Substitutions in a minibinder against a Nocardia SseB family protein

The target is an SseB family protein from Nocardia, or possibly one domain of it.

Target sequence: MGDEDGVARFRSEVAAFYAGFGQSELLVSAFRDAVLFVPLTGDDRIFTSEVGGVHWICAFTSVEELAAYWQRRGAVTPPREYRYHTLRGDRLAEYAAGRAKPTGVMVDAVGTTPMAFPPAIQEDQKGTATVGVV

Starting binder: GRYRVVIDGEGRILSNVLIDPNDDGVREYEYEYDNDPADKLIIANALRRVYEASLRQRRGFRDTEKLKRILERIQ

Folding the sequences together gives this model.
Amino acid sequence: MGDEDGVARFRSEVAAFYAGFGQSELLVSAFRDAVLFVPLTGDDRIFTSEVGGVHWICAFTSVEELAAYWQRRGAVTPPREYRYHTLRGDRLAEYAAGRAKPTGVMVDAVGTTPMAFPPAIQEDQKGTATVGVV
Amino acid sequence: GRYRVVIDGEGRILSNVLIDPNDDGVREYEYEYDNDPADKLIIANALRRVYEASLRQRRGFRDTEKLKRILERIQ
């Protein structure tokens, strides 16, 4: 069994970021190499929630972070069944980039050190998010 | 791989079962829009935390301005 935590380097780069020593390129690289826990619907579909004009996929560095997220979202009725997929960050980024709507990834959204990877949109910074480059 | 997990009301993991070991990563999933109000709040709060931390980076941070614009669209 591989005991290498597929997120160890990513967590280290996030910790450096919150300590004021973050480096964007190292953070993105660590994200792409990480193995993340991605919640699924009952139909095994990746879902998003739209915030600030961006559709966000929530991903997690551990099943514990994932569980905390679902707890925060839902009422505490009888124990509930959920599904998730383990995905490399580079594959998740490719999936997000392929969407018609601007889509980003939020990692550990209910944790103490969340991290955001907004979409790489080539739109005018001064205009609305809908203004094209052309 | 794909997993099934059972979580109780206190966030405890009661079971965590691999249900498809042959799933090799991203495949052609259909996108689904959840739009849960609790999820929007969770994400908005996380975005604010990341943005505030991005302002404190010694060497600057590539996404600071993008995060600011996203936050401005949600007030």
């Amino acid at each position: 069994m591989g005991d290498e935590d597929g997120v160890a380097r990513f967590r280290s780069e996030v910790a450096a970021f919150y300590a004021g020593f973050g480096q964007s390129e190292l953070l993105v690289s660590a994200f792409r190499d990480a193995v993340l826990f991605v919640p699924l619907t009952g139909d095994d579909r990746i879902f998003t929630s739209e915030v600030g004009g961006v559709h966000w996929i929530c991903a997690f560095t551990s099943v514990e972070e994932l569980a905390a997220y679902w707890q925060r979202r839902g009422a505490v009725t009888p124990p509930r069944e959920y599904r998730y997929h383990t995905l490399r960050g580079d594959r998740l980024a490719e999936y997000a980039a392929g969407r018609a709507k601007p889509t980003g990834v939020m990692v550990d959204a209910v944790g103490t050190t969340p991290m955001a990877f907004p979409p790489a949109i080539q739109e005018d910074q001064k205009g609305t998010a809908t203004v094209g480059v052309v | 791989g794909r997993y099934r997990v059972v979580i109780d009301g206190e966030g405890r993991i009661l079971s965590n079962v691999l249900i498809d070991p042959n799933d090799d990563g991203v495949r052609e999933y259909e996108y689904e829009y959840d739009n849960d109000p609790a999820d929007k709040l969770i994400i908005a709060n996380a975005l604010r935390r990341v943005y505030e931390a991005s302002l404190r980076q010694r060497r600057g941070f590539r996404d600071t301005e993008k995060l600011k614009r996203i936050l401005e669209r949600i007030q």

Every structure and every change in binding described here comes from computation rather than measurement.

Problem. The starting binder is the first incumbent, the best design so far. What does Leu47Ile, in its first helix, do?

Solution. The substitution is predicted to be neutral. Leucine lies against the target's Trp56 and Met106, while isoleucine, which branches closer to the backbone, keeps only Trp56. The Met106 contact seems dispensable here.

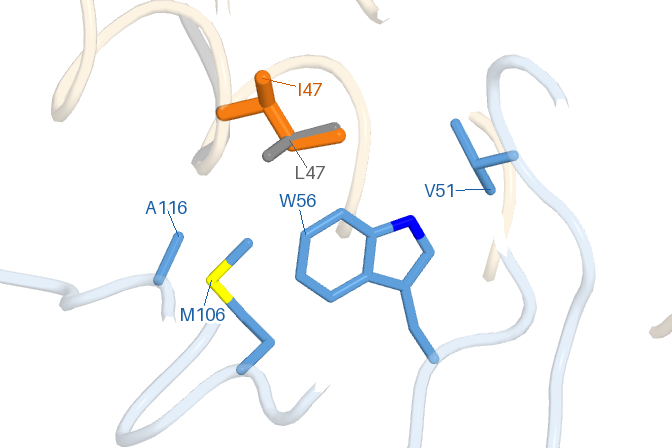
Leu47Ile near target Val51, Trp56 and Met106, with the old side chain gray, the new one orange and target residues blue. Dashes in these pictures mark polar contacts in a single prediction; a bond that most other predictions lack is treated as absent in the text.

Problem. What follows from Glu30Gln, in the loop before the binder's third strand?

Solution. It ranks level with the incumbent. Both side chains rest against target Arg45, and the glutamine variant adds a backbone hydrogen bond to target Ile46. The negative charge appears unnecessary, even beside an arginine.

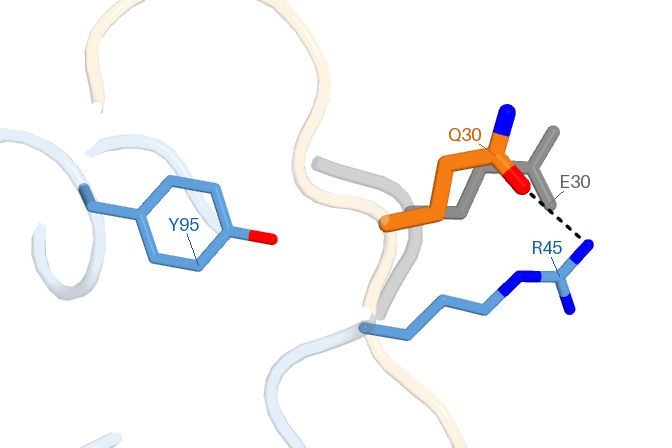
Glu30Gln with target Arg45 and Tyr95.

Problem. How does Arg73Lys, in the binder's second helix, fare?

Solution. Predicted binding hardly changes. Lysine keeps the positive charge and touches the target's Gly52 as arginine does, so this contact evidently needs no guanidinium group.

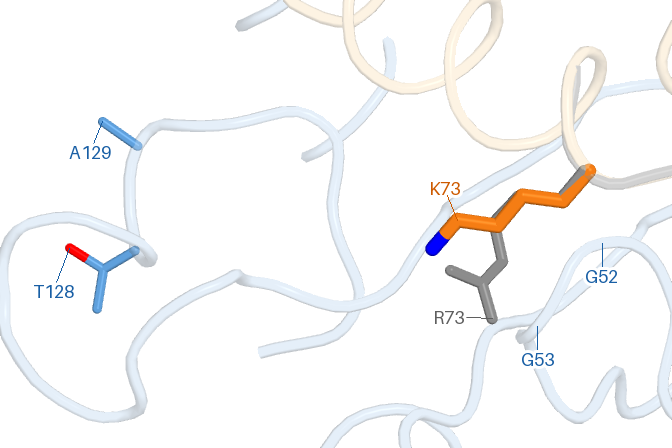
Arg73Lys with target Gly52 and Gly53.

Problem. What if Tyr31Ala in the third strand, Ile42Ala in the first helix and Arg58Met in a loop come together?

Solution. The trio is predicted to be neutral. Tyr31 meets the target's Thr48 and Arg99, and Ile42 its Tyr69, Arg72, Ala109 and Val110, whereas the alanines only graze the surface. Met58 preserves the backbone hydrogen bond to target Gly20 and the contact with Phe21. The contacts do not explain why so much packing can be spared.

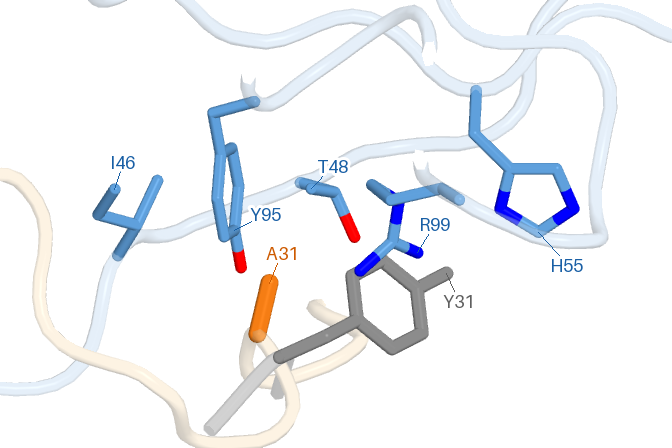
Tyr31Ala with target Ile46, Thr48, Tyr95 and Arg99.

Problem. How do the helical substitutions Ile42Leu, Arg73Lys and Ile74Glu compare with the incumbent?

Solution. They rank about the same. Leu42 exchanges the target's Ala109 for its Arg73, and the binder's Lys73 stays against target Gly52. Glu74 retains isoleucine's contact with target Val51 and adds a hydrogen bond to the Gly52 backbone, which may compensate for putting a charge beside a nonpolar residue.

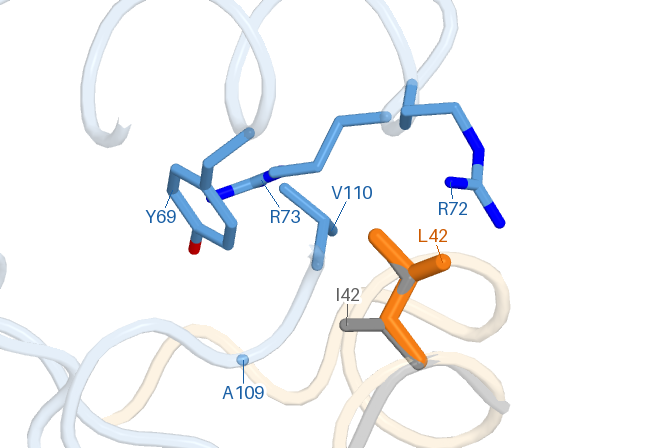
Ile42Leu with target Tyr69, Arg72, Arg73, Ala109 and Val110.

Problem. What comes of Glu32Arg in the third strand, Val50Asn in the first helix and Arg58Trp in a loop?

Solution. Neither gain nor loss is predicted. Arg32 gives up the target's Thr41 and Arg45 for a salt bridge to Asp43, keeping the backbone pairing with Ile46 and Thr48. Val50 sits among target Phe17, Pro114, Met115 and Ala116; asparagine keeps most of that packing and hydrogen-bonds to Tyr18 and the backbone of Pro114 and Ala116. Those bonds may repay the cost of taking an amide out of water. Trp58 repeats arginine's contacts.

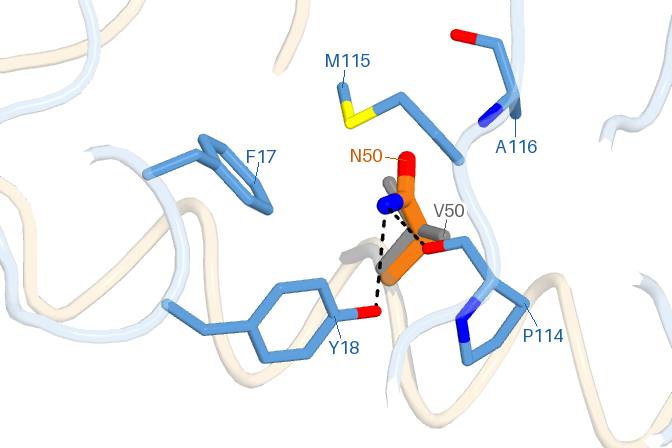
Val50Asn with target Phe17, Tyr18, Pro114, Met115 and Ala116.

Problem. Glu10Arg reverses a charge in a binder loop. What is the effect?

Solution. The ranking is essentially unchanged. Either residue hydrogen-bonds to target Gln71 through its backbone, which probably makes the side chain's charge unimportant.

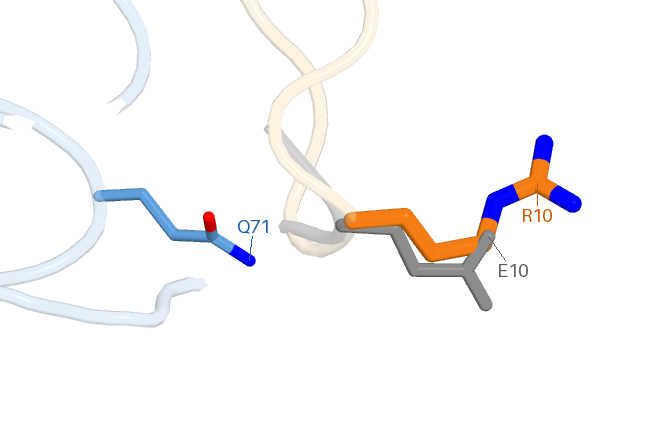
Glu10Arg with target Gln71.

Problem. How does the binder's first helix take Ile42Tyr?

Solution. This substitution is predicted to be neutral. Tyrosine keeps the target's Arg72 and Val110 but loses Tyr69 and Ala109. Alanine, leucine and tyrosine have all been tolerated here, the first two alongside other changes, suggesting that the position demands no exact fit.

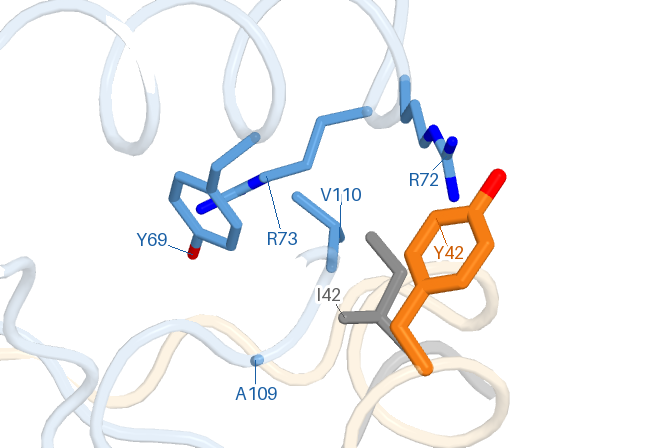
Ile42Tyr with target Tyr69, Arg72, Ala109 and Val110.

Problem. What does Arg69Thr do in the binder's second helix?

Solution. It is predicted to bind about as well as the incumbent. Neither residue makes a lasting contact with the target, so shortening the side chain and removing its charge presumably leaves little to lose.

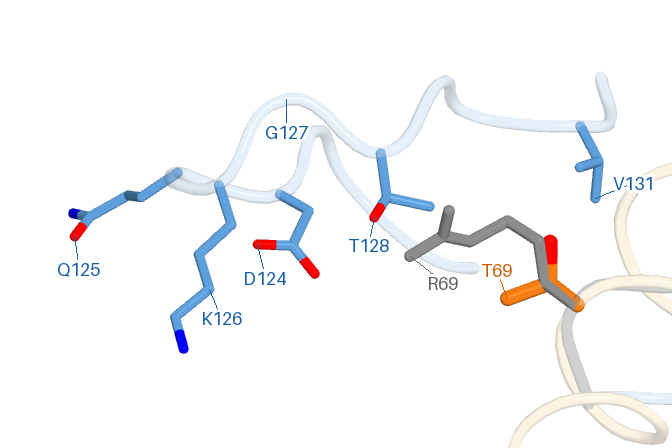
Arg69Thr with the target stretch from Asp124 to Thr128.

Problem. Where does the binder rank with Tyr33Phe in the third strand, plus Ile70Leu and Arg73His in the second helix?

Solution. It ranks alongside the incumbent. Phe33 meets the target's Glu50 and His55 just as tyrosine does, so the hydroxyl seems expendable. Leu70 lets go of target Gly52 and Val54 but holds Trp56 and reaches Pro118, remaining a nonpolar residue on a nonpolar patch. His73 only brushes Gly52.

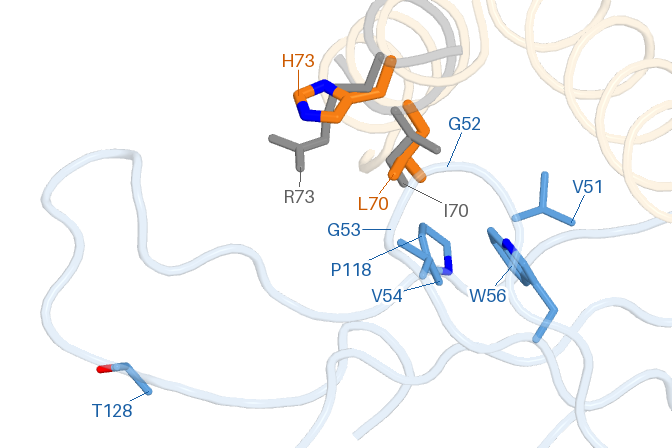
Ile70Leu and Arg73His with target Gly52, Val54, Trp56 and Pro118.

Problem. What happens when the binder's helices receive Asp39Glu, Ile43Val and Arg73Asn?

Solution. No appreciable change is predicted. Glu39 preserves aspartate's salt bridge to target Arg73 and hydrogen bond to Tyr69, but not the hydrogen bond to Ser49. The shorter Val43 still reaches target Val51 and Trp56, though not Cys58, and Asn73 stays against Gly52. Much of the original chemistry survives, which may account for the tie.

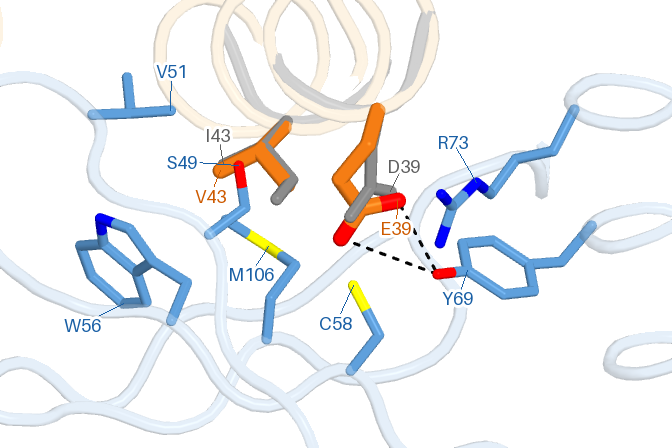
Asp39Glu and Ile43Val with target Ser49, Val51, Trp56, Cys58, Tyr69 and Arg73.

Problem. What about Gly9Ala and Arg27Ala in binder loops, with Asp63His in the second helix?

Solution. Together they are predicted to be neutral. Ala9 keeps the backbone hydrogen bond to target Gln71, and its methyl group finds Pro78. Position 27 has only glancing contacts before and after, and His63 leans on target Pro118 as aspartate does. The starting binder remains the incumbent.

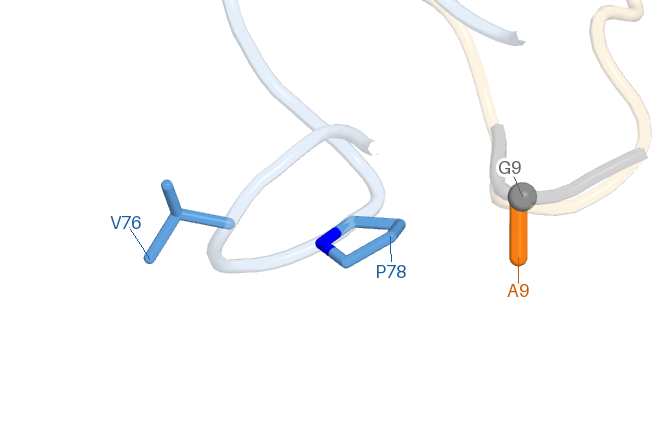
Gly9Ala with target Val76 and Pro78.

Problem. How does the binder respond to the loop substitutions Gly25Asp and Asp36Ser, with Tyr33Pro in the third strand?

Solution. It is predicted to bind better and becomes the incumbent, carrying all three forward. Pro33 keeps tyrosine's contacts with the target's Glu50 and His55 and adds Ser49. Ser36 surrenders a salt bridge to target Arg73. Gly25 skims target His85 and Leu87, while Asp25 has no persistent partner. Proline restricts the backbone and might hold the strand ready to pair, but this trial cannot credit any single substitution.

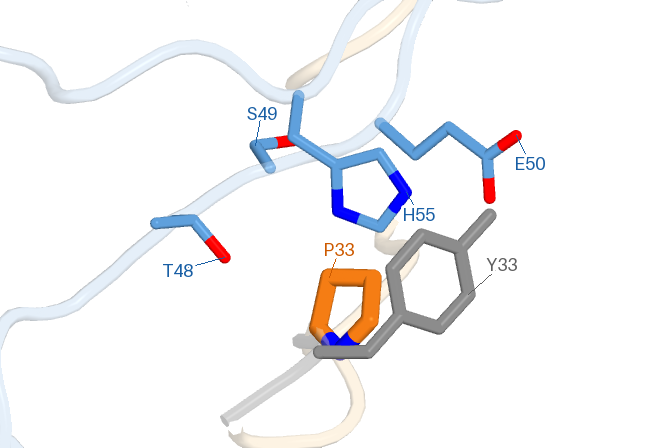
Tyr33Pro with target Thr48, Ser49, Glu50 and His55.

Problem. What results from Arg2Asn and Tyr3Met in the binder's first strand, with Ile70Gln in its second helix?

Solution. The variant ranks lower, and the incumbent stands. Arg2 lies against the target's Leu40 and His85, which asparagine scarcely reaches. Met3 keeps the backbone pairing and packing with target Tyr84 but loses Thr86. Ile70 covers target Gly52, Val54 and Trp56, whereas polar glutamine makes only faint contact. Since leucine was tolerated there, lost nonpolar packing is a plausible cause, though the strand substitutions could equally be responsible.

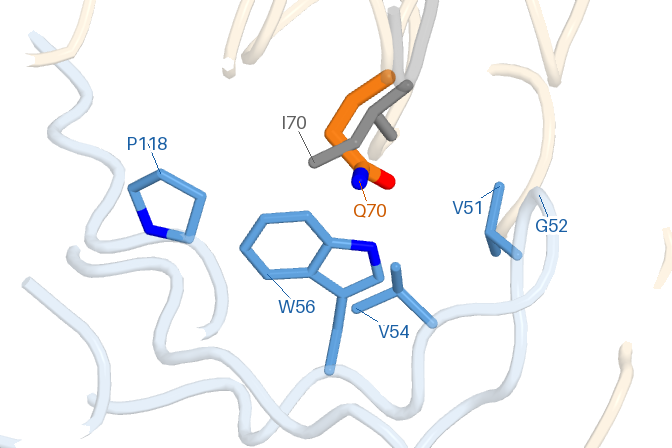
Ile70Gln with target Gly52, Val54 and Trp56.

Problem. What does Leu47Ile do in the first helix of the present incumbent?

Solution. Once more it is predicted to be neutral. Isoleucine again keeps target Trp56 and drops Met106. The same result in both backgrounds suggests that either aliphatic side chain serves.

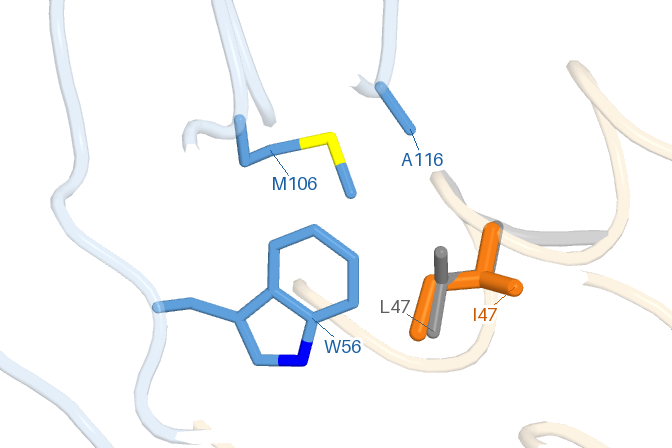
Leu47Ile with target Trp56, Met106 and Ala116.

Problem. How does Val5Trp, in the binder's first strand, fare?

Solution. It is predicted to be deleterious and is not kept. Valine pairs with the backbone of target Tyr82 and nestles against Tyr82 and Tyr84. Tryptophan retains all this and extends to target Val63, Leu66 and Ala67, but the binder's Ile13 loses its hold on target Glu64 and Ala67. The bulky ring probably crowds a site that is already well filled.

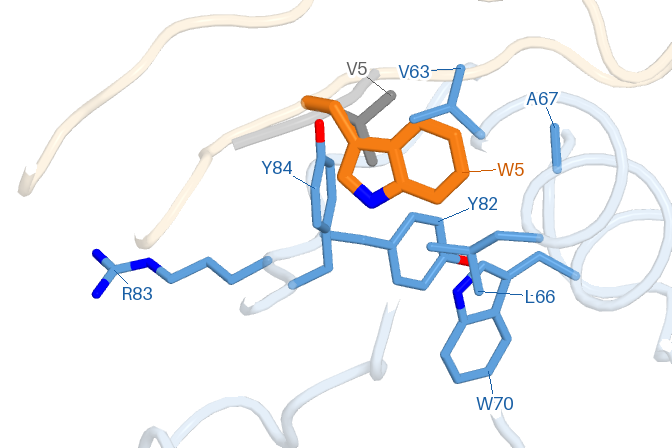
Val5Trp with target Val63, Leu66, Ala67, Tyr82 and Tyr84.

Problem. What is the effect of Leu14Ile in the binder's second strand?

Solution. The variant ties with the incumbent in predicted binding. Leucine touches target Pro79, and isoleucine makes no consistent contact, so that small patch of packing appears to contribute little.

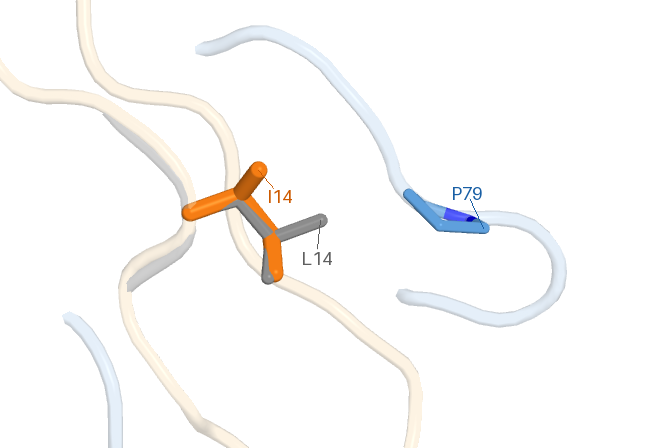
Leu14Ile with target Pro79.

Problem. What follows from Gly1Tyr at the binder's amino terminus?

Solution. The result is a large predicted loss, and glycine stays. Both residues make the same backbone hydrogen bonds to the target's His85 and Thr86, and the ring gains no packing. Elsewhere, binder Pro33 loses target Ser49 and binder Arg59 gains target Gln23. These contacts do not explain a loss of this size, although glycine's small size or flexibility may matter.

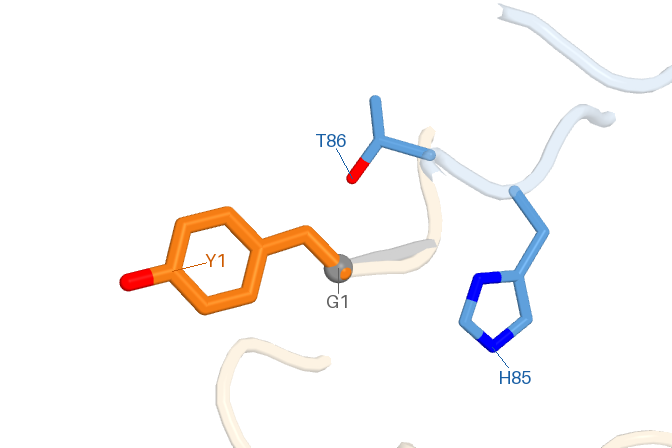
Gly1Tyr with target His85 and Thr86.

Problem. What does Asp39Ala do in the binder's first helix?

Solution. It brings a predicted gain and joins the incumbent. Aspartate forms a salt bridge to target Arg73 and hydrogen-bonds to Ser49 and Tyr69, while alanine is only marginally in contact with them. Stripping water from a carboxylate may cost more than those bonds return, and alanine also suits a helix well. Glutamate, which kept the charge, brought no predicted gain in its earlier combination. Meanwhile the binder's Ser36 now hydrogen-bonds to target Arg73, and Asp34 supplies a salt bridge to it.

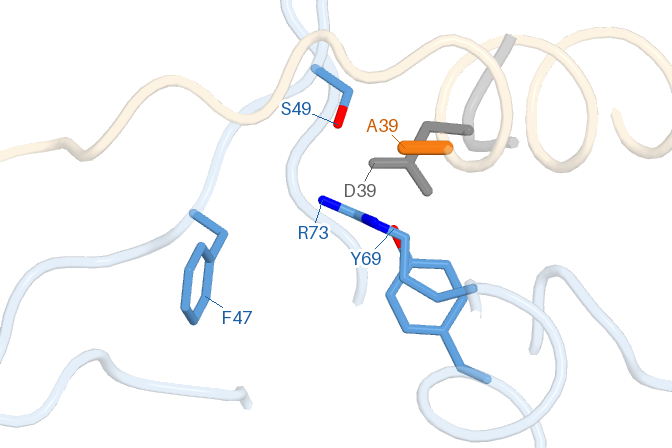
Asp39Ala with target Phe47, Ser49, Tyr69 and Arg73.

The best design overall carries Gly25Asp, Tyr33Pro, Asp36Ser and Asp39Ala. It ranks far higher than the starting binder, and its interface is predicted with confidence.

Final binder: GRYRVVIDGEGRILSNVLIDPNDDDVREYEYEPDNSPAAKLIIANALRRVYEASLRQRRGFRDTEKLKRILERIQ

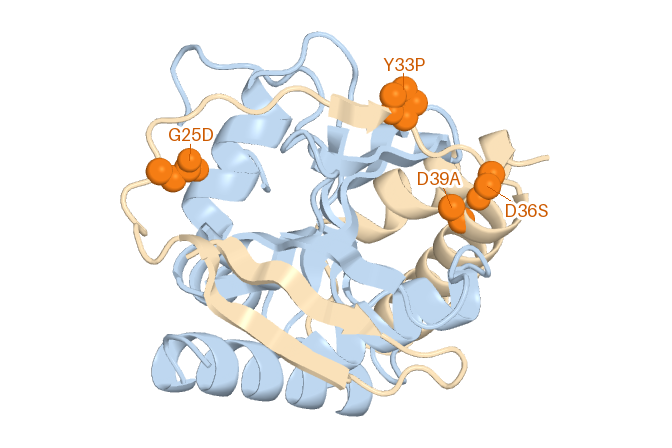
The final complex, with the target pale blue, the binder pale orange and side chains that differ from the start as orange spheres.

What does this target want from a binder? The predictions favor backbone pairing along two of its strands. Binder residues 1 to 7 run beside target Arg80 to Thr86, preferring glycine to tyrosine at position 1 and compact valine to tryptophan at 5. Arg2 and Tyr3 are prudent to keep, though neither was changed alone. Binder residues 30 to 34 pair with target Ile46 and Thr48, where side chains and charges vary more freely, and Pro33 is favored in combination with Asp25 and Ser36.

In the helices, the predictions favor aliphatic residues at binder positions 43, 47 and 70, around the target's Trp56. Position 50, near target Phe17, accepts valine or, alongside other changes, an asparagine with hydrogen-bond partners. At position 39, alanine is preferred to aspartate despite the lost salt bridge. Binder positions 10, 14, 42, 58, 69 and 73 tolerate every replacement tried. The choices to avoid are bulky aromatics at 1 and 5 and the combination of Asn2, Met3 and Gln70.